# Fitting a nanobody to FliL

How can one binder satisfy an exposed strand edge, a hydrophobic patch and a helical surface rich in lysines and hydroxyl groups? The first calls for backbone hydrogen bonds, the second for nonpolar side chains and the third for well-placed polar groups. All three meet at one site on the target, the flagellar protein FliL of Clostridium ljungdahlii.

Target sequence: MNLADEGGNRYLKVAVYLGFNDKKLTSELTAKKPIVTDAVIQILRTKKAADISAKNMNNIKLEIIQKINPMLEKGQLNNVYFTDIIIQ

Starting nanobody: DVQLVESGGGLVQAGGSLRLSCAASGFTFSSYAMYWGRQAPGKGREWVSGISADGKYTAYASSVKGRFTISRDNAKNTLYLQMNNLKPEDTALYYCVKDRFPDPPGYLPLFAEDYWGQGTQVTVSS

Folding the sequences together gives this model.
Amino acid sequence: MNLADEGGNRYLKVAVYLGFNDKKLTSELTAKKPIVTDAVIQILRTKKAADISAKNMNNIKLEIIQKINPMLEKGQLNNVYFTDIIIQ
Amino acid sequence: DVQLVESGGGLVQAGGSLRLSCAASGFTFSSYAMYWGRQAPGKGREWVSGISADGKYTAYASSVKGRFTISRDNAKNTLYLQMNNLKPEDTALYYCVKDRFPDPPGYLPLFAEDYWGQGTQVTVSS
């Protein structure tokens, strides 16, 4: 996805996982996967390449959790995991 | 082999209705969440609707909410999309989409590649 850097020339590739403990949330999350994926993309697209750092990732995870949890009826996310982070 | 065969597309005037069907085979249909996606001419793929494996939870893109209804019949291995009050903006190739995994307890991968069918064309004239 393209980042918010000037000229639209920075690109983020990332694997994202939503973490939760309550098995009742599984069915709701899978049905809502497109909505929650879109919310994650919208948040990440607001970031510049400089914002994607180990120091700032906890804040980005919290932002994602705060955006998604109000959409959920059967439980809440307890974490977000990023892997395979590549900025081009 | 996973097979997803969409049908029910066609040409319809604005305000009209269509019902899309997807016959699924090659996997345990009742164990997987399913989705409808679409691709308008010259645009990227976008999601339209989703439904949980047991059919209990549904979700819709804001552009179709209130007009489209997703459903499934697990006894017939079939996914449906009822489309009412169709608009020219709904013109697209519509795809049946299978979630890549039955969801593991504890986390959900967001960007894993799902299985997409061949698509059925819906054309809405003004």
């Amino acid at each position: 996805m393209n980042l918010a850097d000037e000229g639209g020339n920075r690109y983020l590739k990332v694997a994202v996982y939503l973490g939760f403990n309550d098995k009742k949330l599984t069915s709701e999350l899978t049905a809502k996967k497109p909505i929650v994926t879109d919310a994650v993309i919208q948040i990440l697209r607001t970031k510049k390449a400089a914002d994607i750092s180990a120091k700032n990732m906890n804040n980005i995870k919290l932002e994602i959790i705060q955006k998604i949890n109000p959409m959920l009826e059967k439980g809440q996310l307890n974490n977000v995991y990023f892997t395979d982070i590549i900025i081009q | 082999d996973v097979q997803l065969v969409e049908s029910g597309g066609g040409l319809v005037q604005a305000g009209g209705s269509l019902r899309l069907s997807c016959a699924a085979s090659g996997f345990t249909f009742s164990s997987y969440a399913m989705y409808w996606g679409r691709q308008a001419p010259g645009k990227g793929r976008e999601w339209v609707s989703g439904i949980s494996a047991d059919g209990k939870y549904t979700a819709y893109a804001s552009s179709v909410k209130g007009r489209f209804t997703i459903s499934r019949d697990n006894a017939k291995n079939t996914l449906y999309l009822q489309m009412n009050n169709l608009k020219p903006e709904d013109t697209a190739l519509y795809y049946c989409v299978k979630d890549r995994f039955p969801d593991p307890p504890g986390y959900l991968p967001l960007f894993a590649e799902d299985y997409w069918g061949q698509g059925t064309q819906v054309t809405v004239s003004s």

Every structure and every change in binding described here is a computational prediction, not a measurement. Residues are numbered sequentially along each chain, without an antibody numbering scheme.

Each candidate is made from, and compared with, the parent sequence, meaning the best design so far. Target residues are always labelled as such, and all others belong to the nanobody, whose binding loops are CDR1, CDR2 and CDR3.

## Candidate 1

What happens with proline in place of Leu108 and isoleucine in place of Leu110, both in CDR3?

Result: Computed binding goes down sharply. In the parent sequence, these leucines form backbone hydrogen bonds with target Leu18 and Val16, respectively, and pack against nearby hydrophobic side chains. The candidate has no reliably predicted complex. Proline lacks an amide hydrogen and probably disrupts the strand pairing, although the branching of isoleucine may also matter.

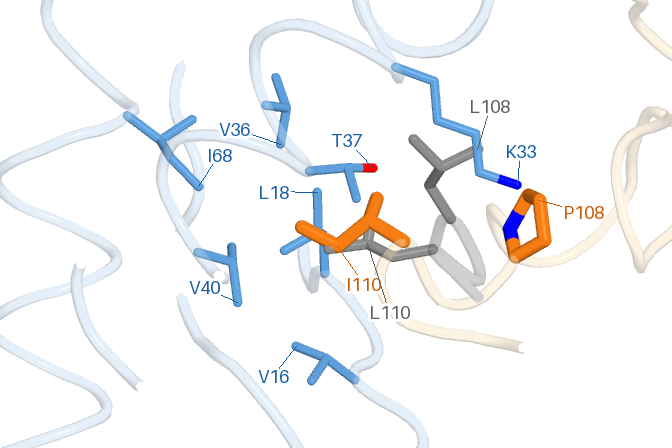
Proline in place of Leu108 and isoleucine in place of Leu110, with old side chains gray, new ones orange and target residues, including Val16, Leu18 and Val40, blue. These views use one predicted model apiece and draw its polar contacts as dashes; the discussion ignores those that don't recur across predictions.

## Candidate 2

How does CDR3 respond to phenylalanine in place of Asp99 and serine in place of Pro104?

Result: Computed binding goes down. Asp99 forms a salt bridge with target Lys33 in the parent sequence, while Pro104 only grazes target Phe20. Losing the charge pair is a plausible cause, but the candidate's placement is uncertain and the mutations cannot be separated.

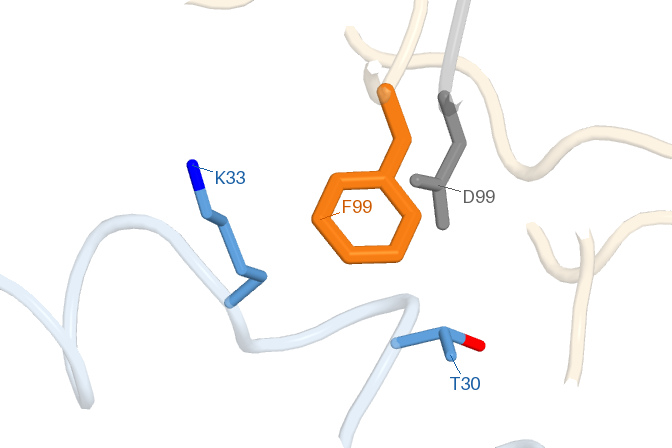
Phenylalanine in place of Asp99, beside target Thr30 and Lys33.

## Candidate 3

What follows from phenylalanine in place of Tyr57 in CDR2 and glutamate in place of Asp114 in CDR3?

Result: Computed binding is about the same, and the parent sequence stays. Phe57 keeps the tyrosine's contacts with target Ser27, Glu28 and Lys74, suggesting that the hydroxyl adds little. Glu114 loses the salt bridge to target Lys33, but the Pro109 backbone gains a hydrogen bond to that lysine, which may compensate.

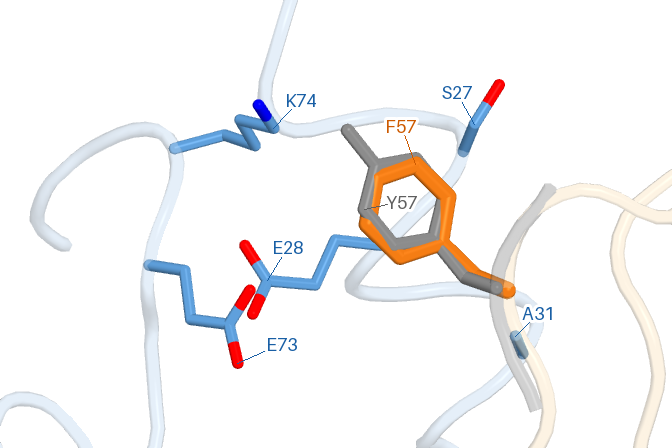
Phenylalanine in place of Tyr57, near target Ser27, Glu28 and Lys74.

## Candidate 4

What is the effect of tyrosine in place of Gly50 in CDR2 and glutamine in place of Asp103 in CDR3?

Result: The pair sends computed binding down. Gly50 originally brushes target Ala31, while Asp103 rests against target Thr26 and hydrogen-bonds to target Thr30. A ring may not fit where glycine sits, though there is no dependable model of the new complex to show this.

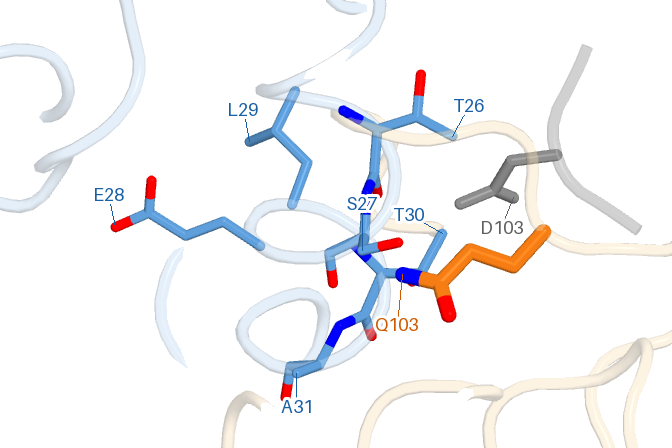
Glutamine in place of Asp103, overlaid on the parent's pose near target Thr26, Ser27 and Thr30.

## Candidate 5

How does the design fare with tryptophan in place of Tyr57 and asparagine in place of Asp103?

Result: Computed binding goes up, and this candidate becomes the parent sequence. Trp57 retains the contacts with target Ser27, Glu28 and Lys74 and also reaches target Glu73. Asn103 lies against target Thr30, without the former hydrogen bond or the packing on target Thr26. The broader ring plausibly helps by covering more surface, but neither mutation is tested alone.

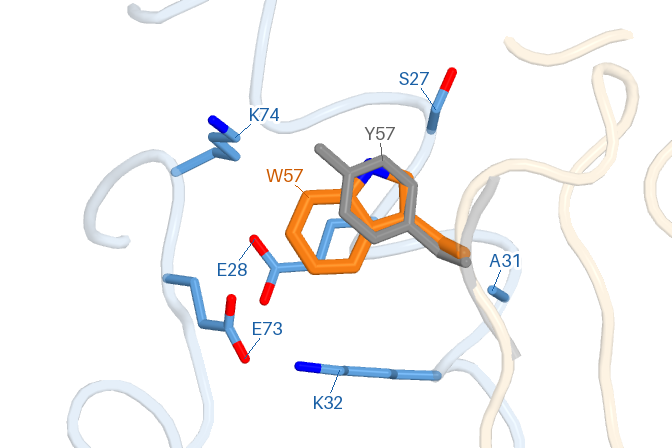
Tryptophan in place of Tyr57, with target Ser27, Glu28, Glu73 and Lys74.

## Candidate 6

What about tryptophan in place of both Tyr35 in CDR1 and Leu110 in CDR3?

Result: Computed binding goes down steeply, and no clear binding arrangement emerges. In the parent sequence, Tyr35 hydrogen-bonds to the backbone of target Thr30 and lies against target Lys33 and Pro34. Leu110 nestles among target Val16, Leu18 and Val40. Either space may be too tight for tryptophan.

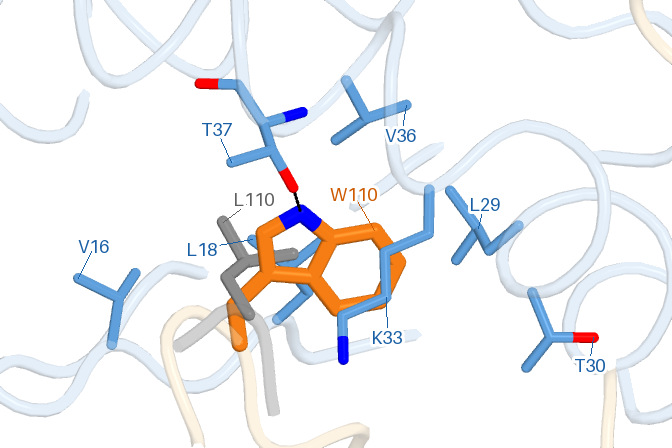
Tryptophan in place of Leu110, near target Val16, Leu18 and Lys33.

## Candidate 7

What comes of phenylalanine in place of Tyr35 and valine in place of Asp99?

Result: Computed binding goes down by a wide margin. Phenylalanine lacks the hydroxyl that bonds to the backbone of target Thr30, and valine cannot form a salt bridge with target Lys33. The complex is not predicted reliably, but leaving these polar groups without partners is a likely cost.

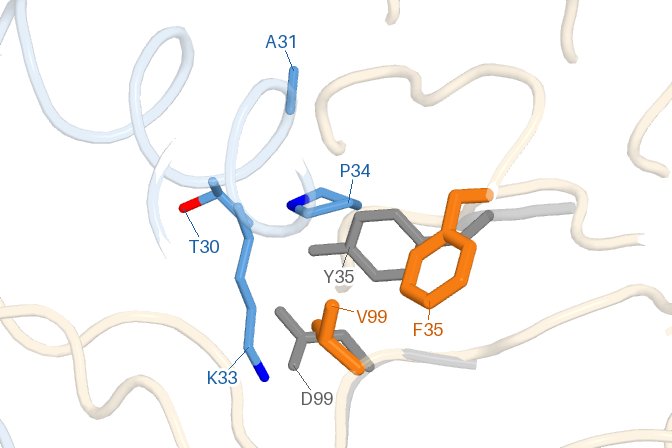
Phenylalanine in place of Tyr35 and valine in place of Asp99, with target Thr30, Lys33 and Pro34.

## Candidate 8

What changes with asparagine in place of Ser52 in CDR2 and serine in place of Asn103 in CDR3?

Result: Computed binding goes down. Asn52 touches target Ser27, as the serine does. Ser103 gives up the packing against target Thr30 and only skims it and target Thr26. The shorter side chain may lack the necessary reach, though Asn52 could contribute to the loss.

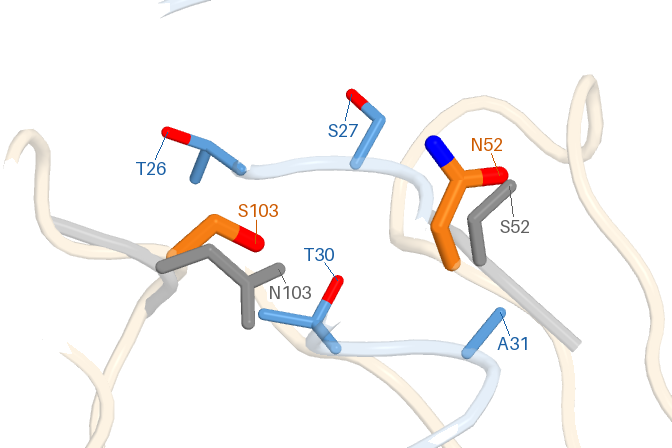
Asparagine in place of Ser52 and serine in place of Asn103, beside target Thr26, Ser27 and Thr30.

## Candidate 9

Where do tyrosine in place of Trp57 and serine in place of Pro104 lead?

Result: They take computed binding down. Returning to tyrosine removes the contact with target Glu73, while position 104 stays at the margin of the interface, near target Thr26. This fits a benefit from the larger ring, without excluding an effect of serine on the loop.

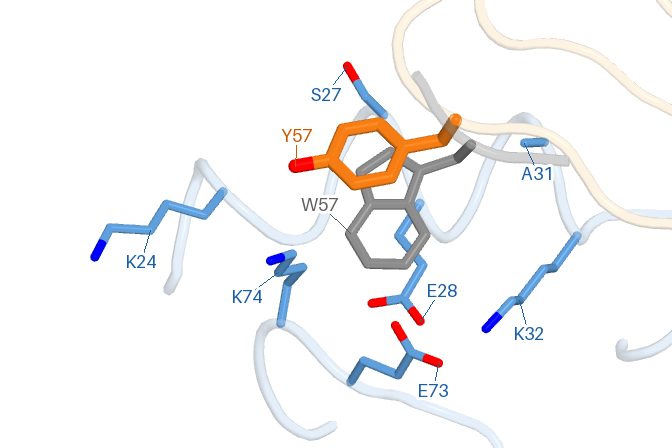
Tyrosine in place of Trp57, near target Ser27, Glu28, Glu73 and Lys74.

## Candidate 10

What happens with leucine in place of Gly50 in CDR2 and proline in place of Gly106 in CDR3?

Result: Computed binding goes down sharply, and the nanobody cannot be placed with confidence. Gly106 normally shares a backbone hydrogen bond with target Phe20, which rigid proline may be unable to preserve. Leucine could also crowd target Ala31, which Gly50 only just meets.

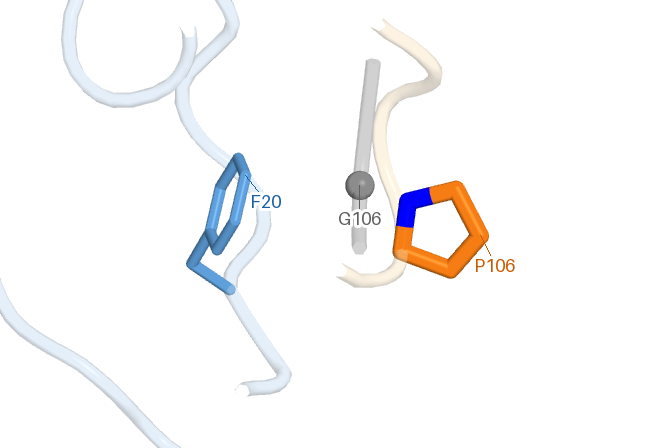
Proline in place of Gly106, beside target Phe20.

## Candidate 11

How does the interface take leucine in place of Tyr35 and tyrosine in place of Asn103?

Result: Computed binding goes down. Leu35 still meets target Pro34 but loses the hydrogen bond to target Thr30 and the packing on target Lys33. Tyr103 leaves target Thr30 and finds no lasting partner. Contacts also shift elsewhere: Ser52 parts from target Ser27 and Leu108 from target Lys33, while Pro105 gains target Lys23. The rearrangement apparently fails to repay the losses.

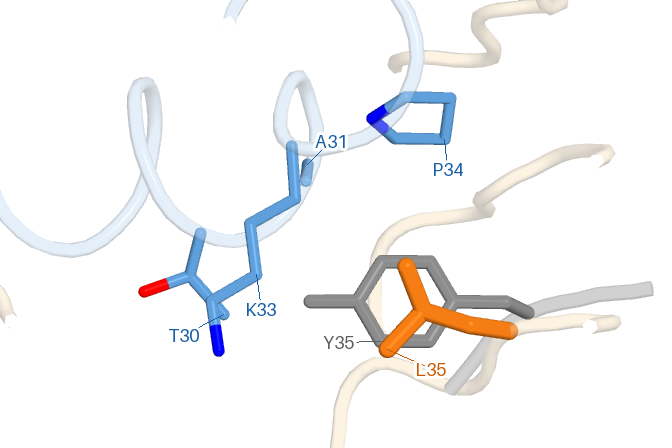
Leucine in place of Tyr35, with target Thr30, Lys33 and Pro34.

## Candidate 12

What is the effect of histidine in place of Phe111 and tyrosine in place of Asp114, both in CDR3?

Result: Computed binding holds roughly steady, and neither mutation is kept. His111 trades the phenylalanine's packing on target Met1, Val16, Thr37 and Ile41 for a hydrogen bond to target Lys33. Tyr114 loses the salt bridge and scarcely reaches that lysine, which gains further hydrogen bonds from Asn103 and the Pro109 backbone. These new polar contacts may offset what is lost.

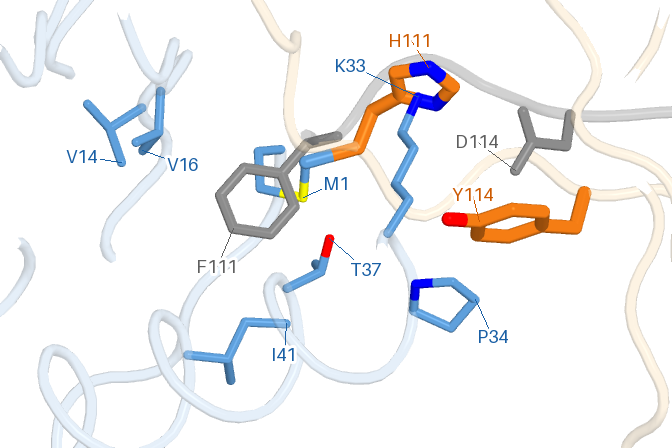
Histidine in place of Phe111 and tyrosine in place of Asp114, near target Val16, Lys33, Thr37 and Ile41.

## Candidate 13

What follows from histidine in place of Tyr35 and glutamate in place of Asp99?

Result: Computed binding goes down a long way, leaving no trustworthy model of the complex. Histidine is still a polar ring and glutamate is still an acid, but their lengths differ from the originals. The hydrogen bond to target Thr30, the salt bridge to target Lys33, or both may depend on exact reach.

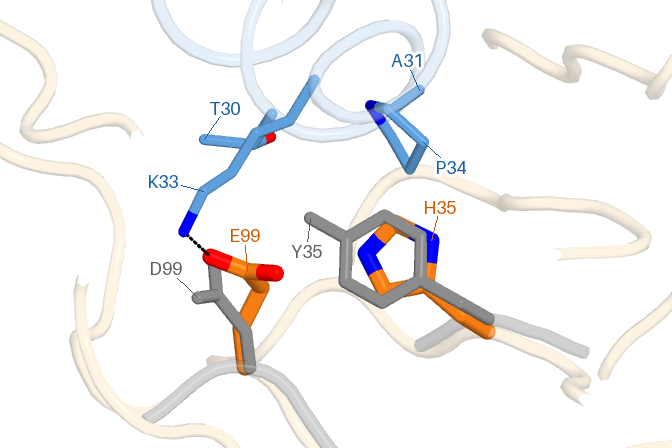
Histidine in place of Tyr35 and glutamate in place of Asp99, beside target Thr30, Lys33 and Pro34.

## Candidate 14

What about glutamate in place of Ala59 in CDR2 and alanine in place of Leu108 in CDR3?

Result: Computed binding goes down heavily. In the parent sequence, Ala59 sits against target Lys32 and Ile35, and Leu108 against target Leu18, Leu29, Thr30 and Lys33. The new geometry is uncertain. Alanine could leave a cavity at 108, and glutamate may be too bulky at 59 despite the nearby positive charge.

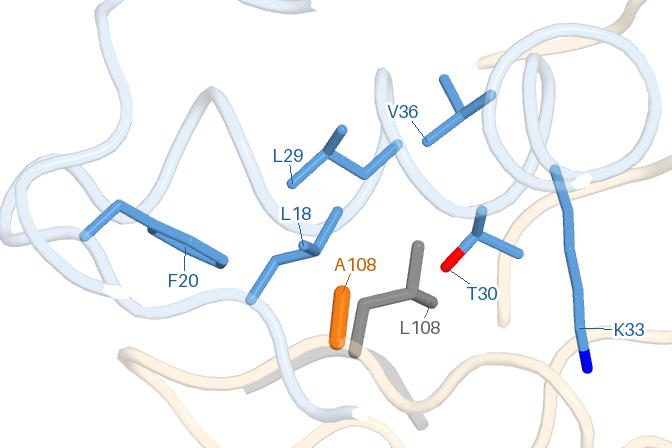
Alanine in place of Leu108, among target Leu18, Leu29, Thr30 and Lys33.

## Candidate 15

How does CDR3 respond to glutamate in place of Asn103 and serine in place of Pro104?

Result: Computed binding goes up sharply, and both mutations enter the parent sequence. Glu103 keeps the contact with target Thr30 and extends to target Ser27, packing against it and forming a hydrogen bond. Ser104, like the proline, hardly touches the target. A long carboxylate side chain reaching a hydroxyl is an attractive explanation, but serine may help by relaxing the loop.

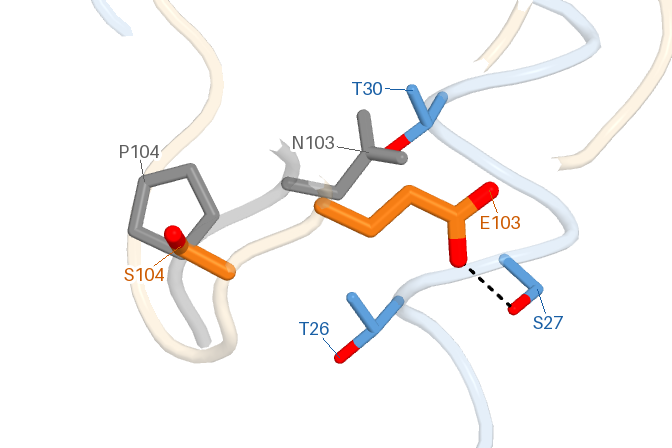
Glutamate in place of Asn103 and serine in place of Pro104, with target Thr26, Ser27 and Thr30.

## Candidate 16

What comes of tyrosine in place of Trp57 and methionine in place of Asp99?

Result: Computed binding goes down steeply. Tyr57 again falls short of target Glu73, and Met99 rests on target Thr30 instead of pairing with target Lys33. Leu108 also loses its packing against target Leu18. The drop is larger than in candidate 9, which suggests a cost for the missing salt bridge, although the parent sequences differ.

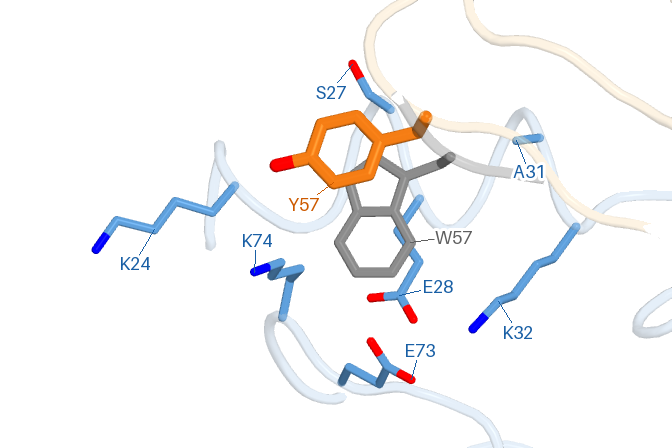
Tyrosine in place of Trp57, beside target Ser27, Glu28, Glu73 and Lys74.

## Candidate 17

What changes with aspartate in place of Pro105 and leucine in place of Pro109, both in CDR3?

Result: Computed binding goes up, and both mutations are kept. Where Pro105 makes only glancing contacts, Asp105 packs against target Lys23 and hydrogen-bonds to target Thr26. Leu109 lies on target Tyr17, as the proline does. An acid seems well suited to a lysine and a hydroxyl, though leucine may share the credit.

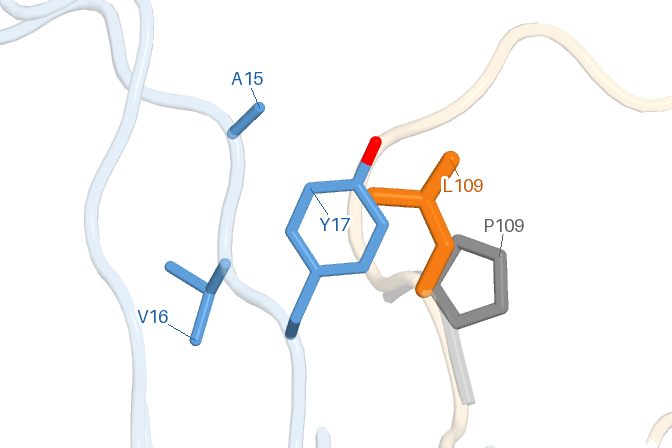
Leucine in place of Pro109, near target Ala15, Val16 and Tyr17.

## What this target wants from a binder

The best design overall is candidate 17: DVQLVESGGGLVQAGGSLRLSCAASGFTFSSYAMYWGRQAPGKGREWVSGISADGKWTAYASSVKGRFTISRDNAKNTLYLQMNNLKPEDTALYYCVKDRFPESDGYLLLFAEDYWGQGTQVTVSS

It carries Trp57, Glu103, Ser104, Asp105 and Leu109. Its computed binding is far above that of the starting nanobody, and its interface is predicted with confidence.

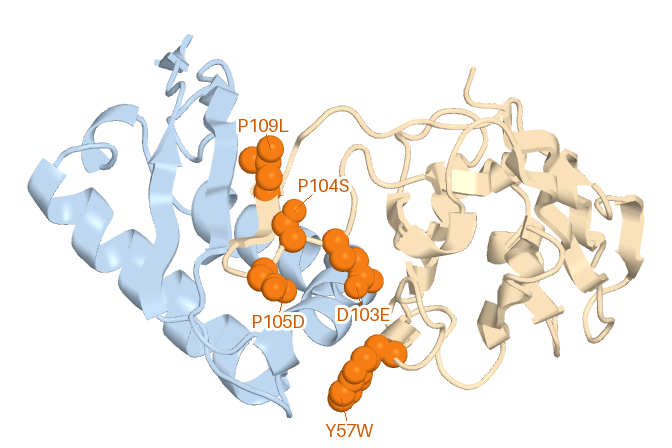
The final complex, with the target pale blue, the nanobody pale orange and the side chains that differ from the start as orange spheres.

Because the mutations come in pairs, preferences at single positions are inferences. Along the target's strand, the predictions favor backbone pairing through Gly106, Leu108 and Leu110, with the leucines filling the adjacent hydrophobic patch. On the helical surface, they favor Tyr35 to hydrogen-bond to target Thr30 and Asp99 to pair with target Lys33.

The predicted gains come around this core. They favor a broad aromatic ring at 57 and acidic side chains at 103 and 105 that reach target Ser27 and Thr26, accompanied by serine at 104 and leucine at 109. Positions 111 and 114 appear more tolerant, at least when target Lys33 finds other partners.

The predictions argue against proline at 106 or 108, added bulk at 50, 59 or 110, and a small side chain at 108. They also discourage replacing Tyr35 or Asp99, even with close chemical relatives.